Nanobody variants against a bacterial tail terminator

The target is a tail terminator protein from bacteria, with the sequence: MLLNDIAAYLQANGVGTVGTDIFLGQLPATPDNVAALFEYAGEPPDLHSNVEYPGLQVLVRNKNYAAGRQKIEQIRNVLHGLTETIVNGRRYLLIRARQSPEALPRDENGRAIFVCNFRVIKEVD

The starting nanobody, numbered sequentially along its chain, is: QLQLVESGGGLVQAGGSMRLSCAASRNIDFFSVGWHRQAPGKQRELVAKIEGDGTDYADSVKGRFTISRDNTKNTVYLQMNSLKVEDTAVYYCAAYLMGVETEYWGQGTQVTVSS

Backbone model:
Amino acid sequence: MLLNDIAAYLQANGVGTVGTDIFLGQLPATPDNVAALFEYAGEPPDLHSNVEYPGLQVLVRNKNYAAGRQKIEQIRNVLHGLTETIVNGRRYLLIRARQSPEALPRDENGRAIFVCNFRVIKEVD
Amino acid sequence: QLQLVESGGGLVQAGGSMRLSCAASRNIDFFSVGWHRQAPGKQRELVAKIEGDGTDYADSVKGRFTISRDNTKNTVYLQMNSLKVEDTAVYYCAAYLMGVETEYWGQGTQVTVSS
């Protein structure tokens, strides 16, 4: 399961704590400073293959622009270029940022929002 | 802010082809982008969606419509072939992020298919 694997990996690498400031499949109203992980349609799986190509979107929200920028860059650095790594018993062949992280307009409460999308190649669950 | 501007609509005969463009004011690759349409007296419906490298289509347009993206121009296209009178509608481009409630919409472009 993509989001559980990535969340555990980010926690193991000092990015944050799942359930406290790293969330799966949602961007909660609180706390103010969070990372949220989403999956989206990726590339179709190859026929007769044990490999899938999901899309991963990471959002970072933070009251402080610089802290939010630092957090999304940290996440990109931890994930981008990951190859031939076992995460939660599944082999991840590649994780690659699709582009550099980008700032989006602030939310309605003035909090900074950042996004980075990743191409993922992994063993099927 | 993300601004979306549709173009390419107009009048076309049934069986004809038309390409709509949705020009974005910034990089759109992070967004899920969809073409929606609203015929008179009907609810707005999703016609086609592009999300990363994945695409999806309403059953009524599969095989006839193709959505694509050119990130160098921050533009999403809808190629419409084998047009039917039933395809007559205002076509809107919309963009959003997963898990964020804010949606960005264009002003729409009219497509009219004459028999």

All structures and binding outcomes here come from computation rather than experiment.

Trial 1 makes the mutation N27D in the binder's CDR1, which is predicted to render it less potent at binding the target. Asn27 hydrogen bonds to target Gln99, whereas the aspartate variant cannot be placed on the target with confidence. Aspartate has nearly the same shape, so the likely cause is its negative charge or the loss of the amide's hydrogen bond donor. The starting design remains the current lead.

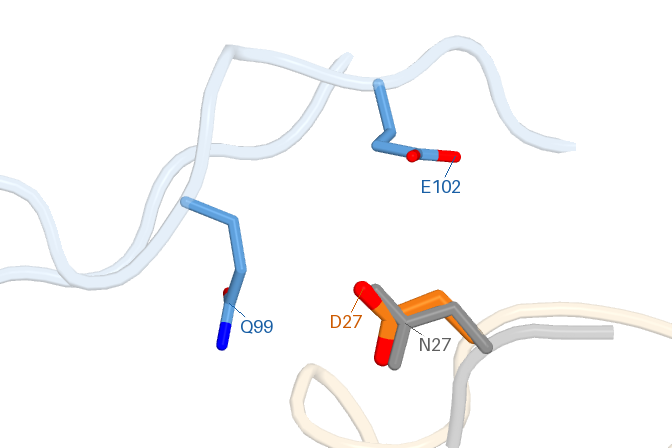
Close-up of N27D, with the old side chain in gray, the new one in orange, and target Gln99 and Glu102 in blue. In every panel, a dashed line is a polar contact in that particular model; the text counts only contacts that most of the models share.

Should D29T, the CDR1 mutation of trial 2, be adopted, the target is expected to be held more weakly. Binder Asp29 forms a salt bridge with target Arg98 and a hydrogen bond with target Gln99. No reliable binding pose emerges with threonine, which can still hydrogen bond but has no charge to pair with arginine. That probably accounts for the loss, and Asp29 stays.

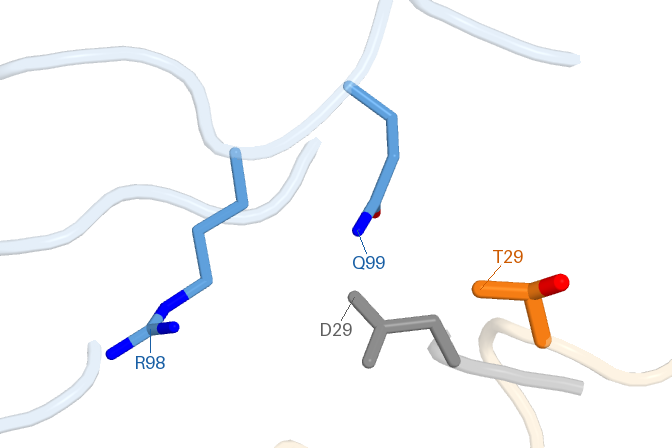
Close-up of D29T with target Arg98 and Gln99.

Following G52L in trial 3, the target is predicted to be bound worse than by the current lead. Binder Gly52, in CDR2, only grazes target Tyr40 and Arg98, and the leucine variant has no dependable placement. A glycine with little contact can still matter, perhaps because it leaves room for the target or allows a backbone turn that other residues resist. The mutation is dropped.

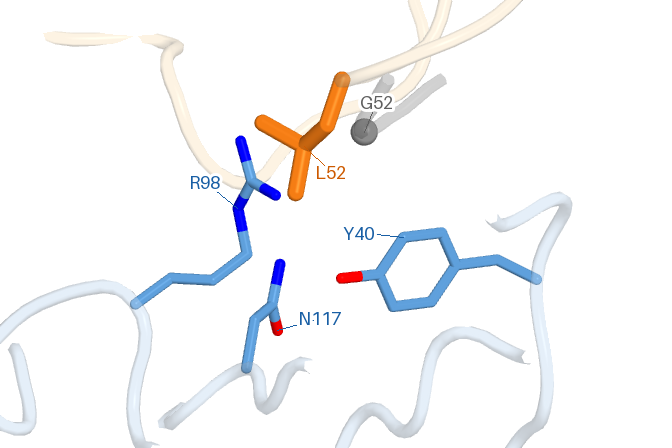
Close-up of G52L with target Tyr40, Arg98 and Asn117.

In trial 4, F31I renders the nanobody a weaker predicted binder and is set aside. Phe31 of CDR1 makes only glancing contact with target Leu104, yet with isoleucine the modelled complex becomes uncertain. So faint a contact does not explain the result. The aromatic ring may support the shape of the loop in a way that a branched aliphatic side chain cannot.

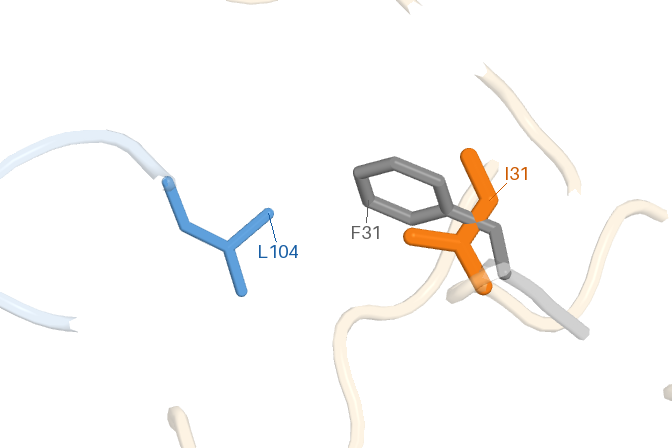
Close-up of F31I with target Leu104.

Trial 5 tests G52R, and should it be adopted, the target is expected to be held more weakly. The binder's glycine sits at the edge of target Tyr40 and Arg98, and arginine there gives no trustworthy pose. Repulsion from Arg98 is possible, but uncharged leucine also loses ground, so added bulk or lost backbone freedom is the simpler explanation. Gly52 is retained.

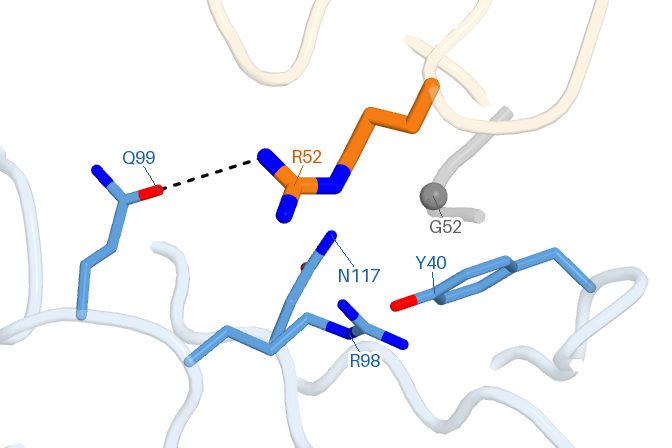
Close-up of G52R with target Tyr40, Arg98, Gln99 and Asn117.

Following D29Y in trial 6, predicted binding is worse than that of the current lead, which is still the starting design. Tyrosine replaces the small binder carboxylate that engages target Arg98 and Gln99 with a large neutral ring, and the variant's position on the target is left unresolved. Threonine and tyrosine differ greatly in size, which points to the missing charge as their shared problem.

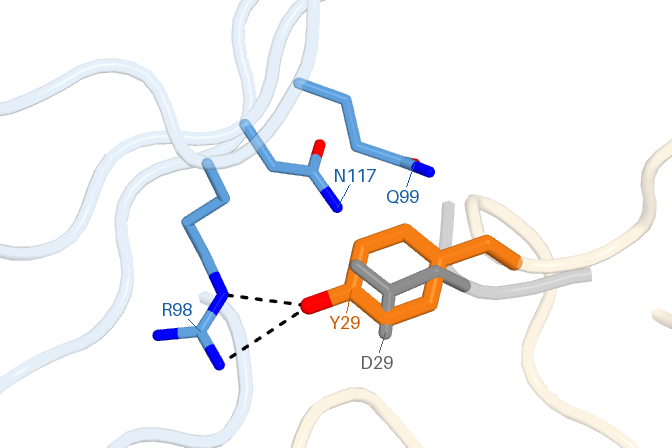
Close-up of D29Y with target Arg98, Gln99 and Asn117.

In trial 7, V100I in CDR3 is predicted to render the binder more potent at binding the target. Val100 only brushes target Leu27 and Leu59, while Ile100 packs against Leu59, which lies on a strand. Isoleucine keeps valine's branching and adds a carbon, apparently enough to reach this hydrophobic surface. The V100I variant becomes the current lead.

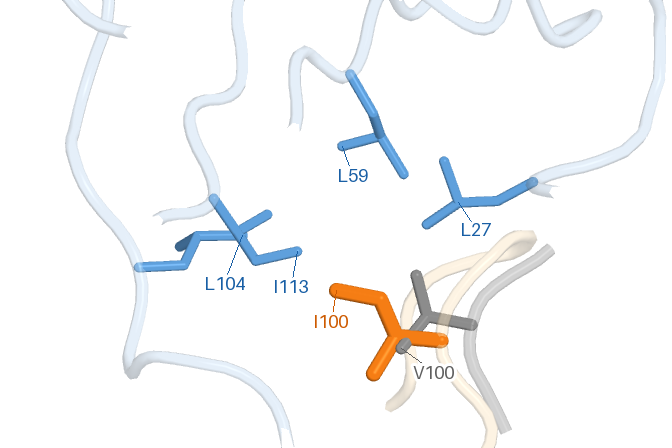
Close-up of V100I with target Leu27, Leu59, Leu104 and Ile113.

Trial 8 repeats G52L, now alongside Ile100, and should it be adopted, the target is expected to be held far more weakly. In the current lead, the backbone of binder Gly52 hydrogen bonds to target Tyr40. Leucine again yields no convincing pose, suggesting that a large side chain interferes with this close approach of the backbone. The lead is unchanged.

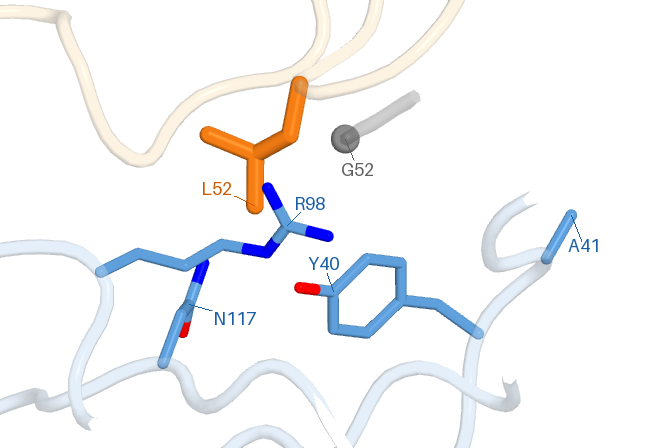
Close-up of G52L with target Tyr40, Ala41, Arg98 and Asn117.

Following D29L in trial 9, the target is predicted to be bound far worse than by the current lead. Binder Asp29 here has its salt bridge to target Arg98, a hydrogen bond and packing with target Gln99, and a backbone hydrogen bond to target Tyr40. The leucine variant cannot be placed reliably. Leucine branches much as aspartate does but is nonpolar, which strengthens the case that the carboxylate matters. Asp29 is kept.

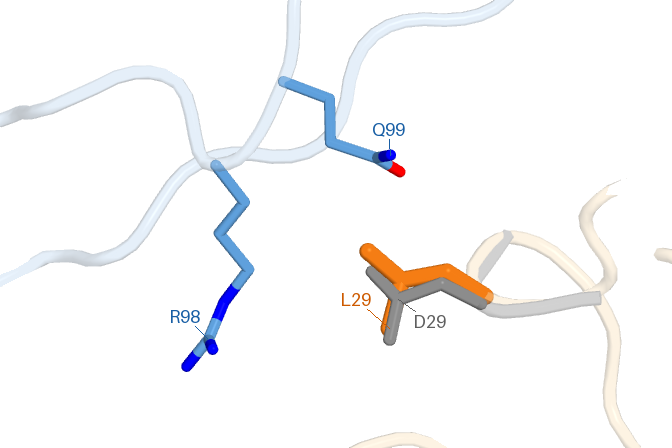
Close-up of D29L with target Arg98 and Gln99.

In trial 10, G99L is predicted to render the binder far less potent at binding the target. Gly99 of CDR3 lightly touches target Leu27 and Phe38. These hydrophobic neighbors might seem to suit leucine, but no clear binding arrangement is found with it. The loop may need glycine's flexibility, or there may be no room for the side chain. The mutation is not carried forward.

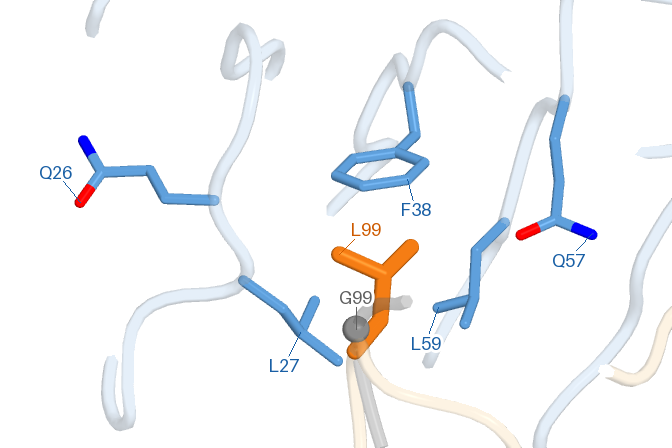
Close-up of G99L with target Gln26, Leu27, Phe38, Gln57 and Leu59.

Should E51I, the CDR2 mutation of trial 11, be adopted, the target is expected to be held more tightly. Binder Glu51 lies against target Tyr40 and Ala41 and hydrogen bonds to the Ala41 backbone, while Ile51 keeps only the Tyr40 packing. Elsewhere, binder Met98 gains packing against target Tyr40 and Gln57. Binder Asp29 and Gly52 lose their backbone hydrogen bonds to Tyr40, and Asp29 also loses its hydrogen bond to target Gln99. A more hydrophobic setting for the tyrosine ring seems to outweigh these polar losses. E51I joins V100I in the current lead.

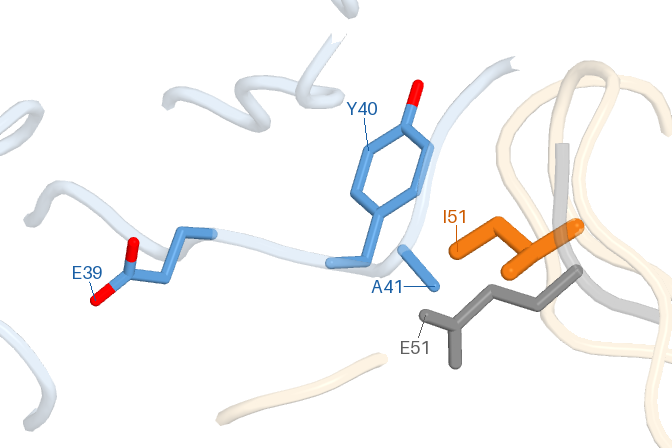
Close-up of E51I with target Glu39, Tyr40 and Ala41.

Following R26Y in trial 12, predicted binding is far worse than that of the current lead. Arg26 of CDR1 forms a salt bridge with target Glu102 and a hydrogen bond to the backbone of target Ala103. Tyr26 instead rests against target Pro105, and binder Asp53 stops packing with target Glu43. Contact between the rings appears to be poor compensation for the polar grip on this target loop, and Arg26 stays.

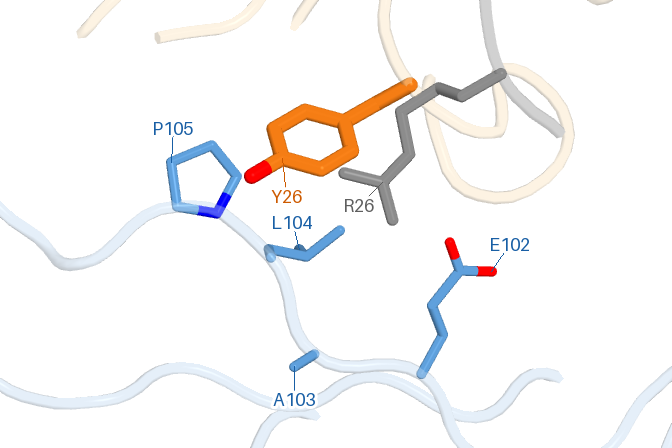
Close-up of R26Y with target Glu102, Ala103, Leu104 and Pro105.

In trial 13, R26L renders the nanobody a weaker predicted binder. Like tyrosine, leucine trades the bonds to target Glu102 and Ala103 for contact with target Pro105. Binder Phe31 also gains packing against target Leu104, which may be why the setback is smaller. Both replacements suggest that arginine's charge and hydrogen bonding are worth more here than nonpolar contact. The current lead stands.

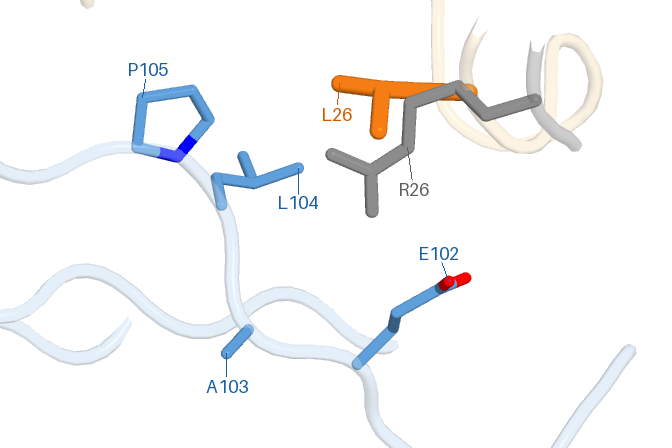
Close-up of R26L with target Glu102, Ala103, Leu104 and Pro105.

Trial 14 tests F31Y, and should it be adopted, the target is expected to be held more tightly. Binder Phe31 has no consistent target contact in the current lead, and Tyr31 only skims target Leu104, so the contacts leave the gain unexplained. Unlike isoleucine, tyrosine preserves the aromatic ring, and its hydroxyl may suit a partly exposed position or help steady CDR1. F31Y is added to the lead.

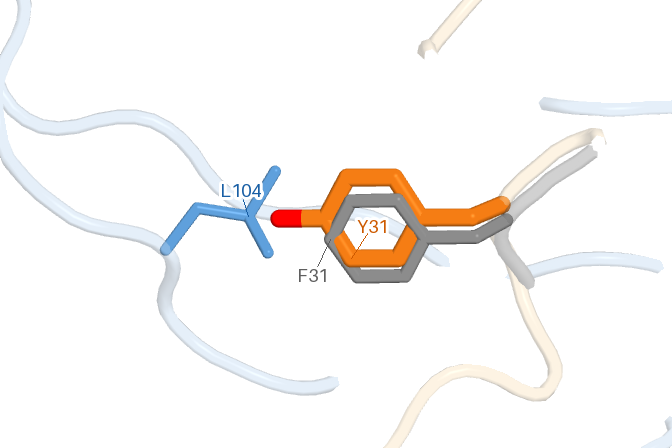
Close-up of F31Y with target Leu104.

Following M98V in trial 15, the target is predicted to be bound about as well as by the current lead. Met98 of CDR3 packs against target Phe38, Tyr40 and Gln57, and its backbone hydrogen bonds to Gln57. Val98 preserves all of this except the Gln57 packing. The aromatic contacts and the backbone bond seem to be what count, and a shorter hydrophobic residue can supply them. With no clear gain, Met98 is retained.

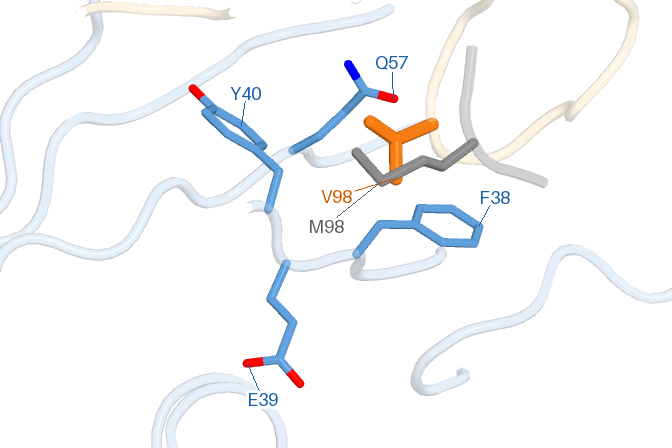
Close-up of M98V with target Phe38, Glu39, Tyr40 and Gln57.

In trial 16, F30N in CDR1 is predicted to render the binder neither clearly more nor less potent at binding the target. Phe30 lies against target Glu102, Leu104 and Val115, with a backbone hydrogen bond to target Gln57. Asn30 keeps the Val115 packing, hydrogen bonds to Glu102 and makes its backbone bond to target Asn117 instead. Binder Asn27 loses its hydrogen bond and packing with Glu102, while binder Ile100 gains contact with target Ile113. The changes appear to cancel on this mixed polar and nonpolar surface, and Phe30 stays.

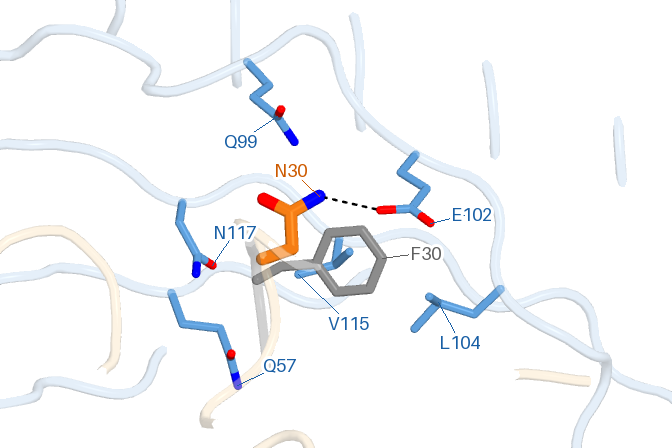
Close-up of F30N with target Gln57, Gln99, Glu102, Leu104, Val115 and Asn117.

Should L97I, the CDR3 mutation of trial 17, be adopted, the target is expected to be held more tightly. Binder Leu97 makes only marginal contact with target Gln57 and Leu104. Ile97 packs against target Leu59 and Leu104, and binder Ile100 gains packing with target Ile113. The two side chains are isomers, so the benefit probably comes from shape, with the branch nearer the backbone fitting this hydrophobic patch better. L97I enters the current lead.

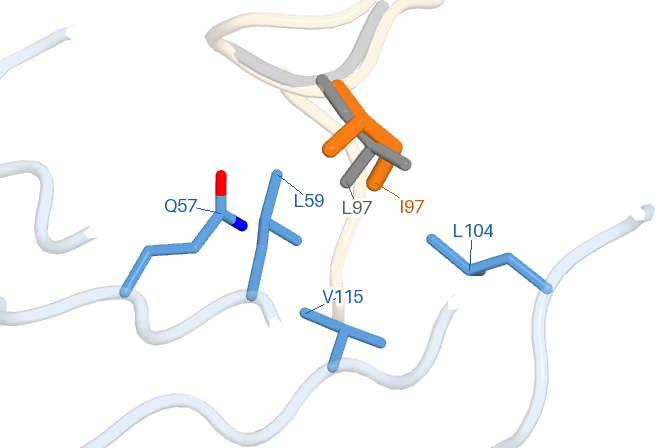
Close-up of L97I with target Gln57, Leu59, Leu104 and Val115.

The best design overall carries F31Y, E51I, L97I and V100I. It has a confidently modelled interface and is predicted to bind far better than the starting nanobody. Its sequence is: QLQLVESGGGLVQAGGSMRLSCAASRNIDFYSVGWHRQAPGKQRELVAKIIGDGTDYADSVKGRFTISRDNTKNTVYLQMNSLKVEDTAVYYCAAYIMGIETEYWGQGTQVTVSS

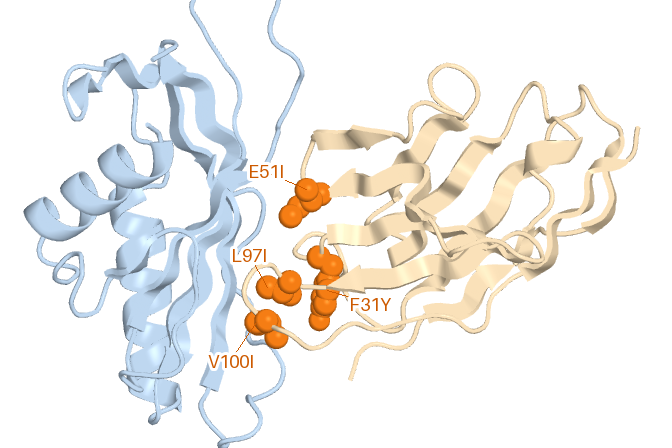
The whole final complex, with the target in pale blue, the binder in pale orange and the side chains that differ from the start as orange spheres.

The predictions favor a binder that fits hydrophobic side chains closely against the target's strands. In CDR3, Ile97 covers target Leu59 and the loop residue Leu104, while Ile100 covers target Leu59 and Ile113. Binder position 98 meets target Phe38 and Tyr40 and bonds through its backbone to target Gln57, with methionine and valine serving about equally. In CDR2, isoleucine is preferred to glutamate at position 51, beside target Tyr40.

On the target's loops, the predictions favor polar partners. Binder Asp29 pairs with target Arg98, and binder Asn27 hydrogen bonds to target Gln99 and Glu102. Binder Asp53, which no trial varies, forms salt bridges with target Arg98 and Arg119 despite lying near the like charge of target Glu43. Arginine is preferred at binder position 26, although it is not among the main contacts of the final model. Binder position 30 accepts phenylalanine or asparagine over target Val115, and position 31 does best with tyrosine among the residues tried.

The binder changes to avoid, by these predictions, are neutral replacements for Asp29, aspartate at position 27, hydrophobic replacements for Arg26, loss of the aromatic ring at position 31, and bulky side chains in place of Gly52 or Gly99.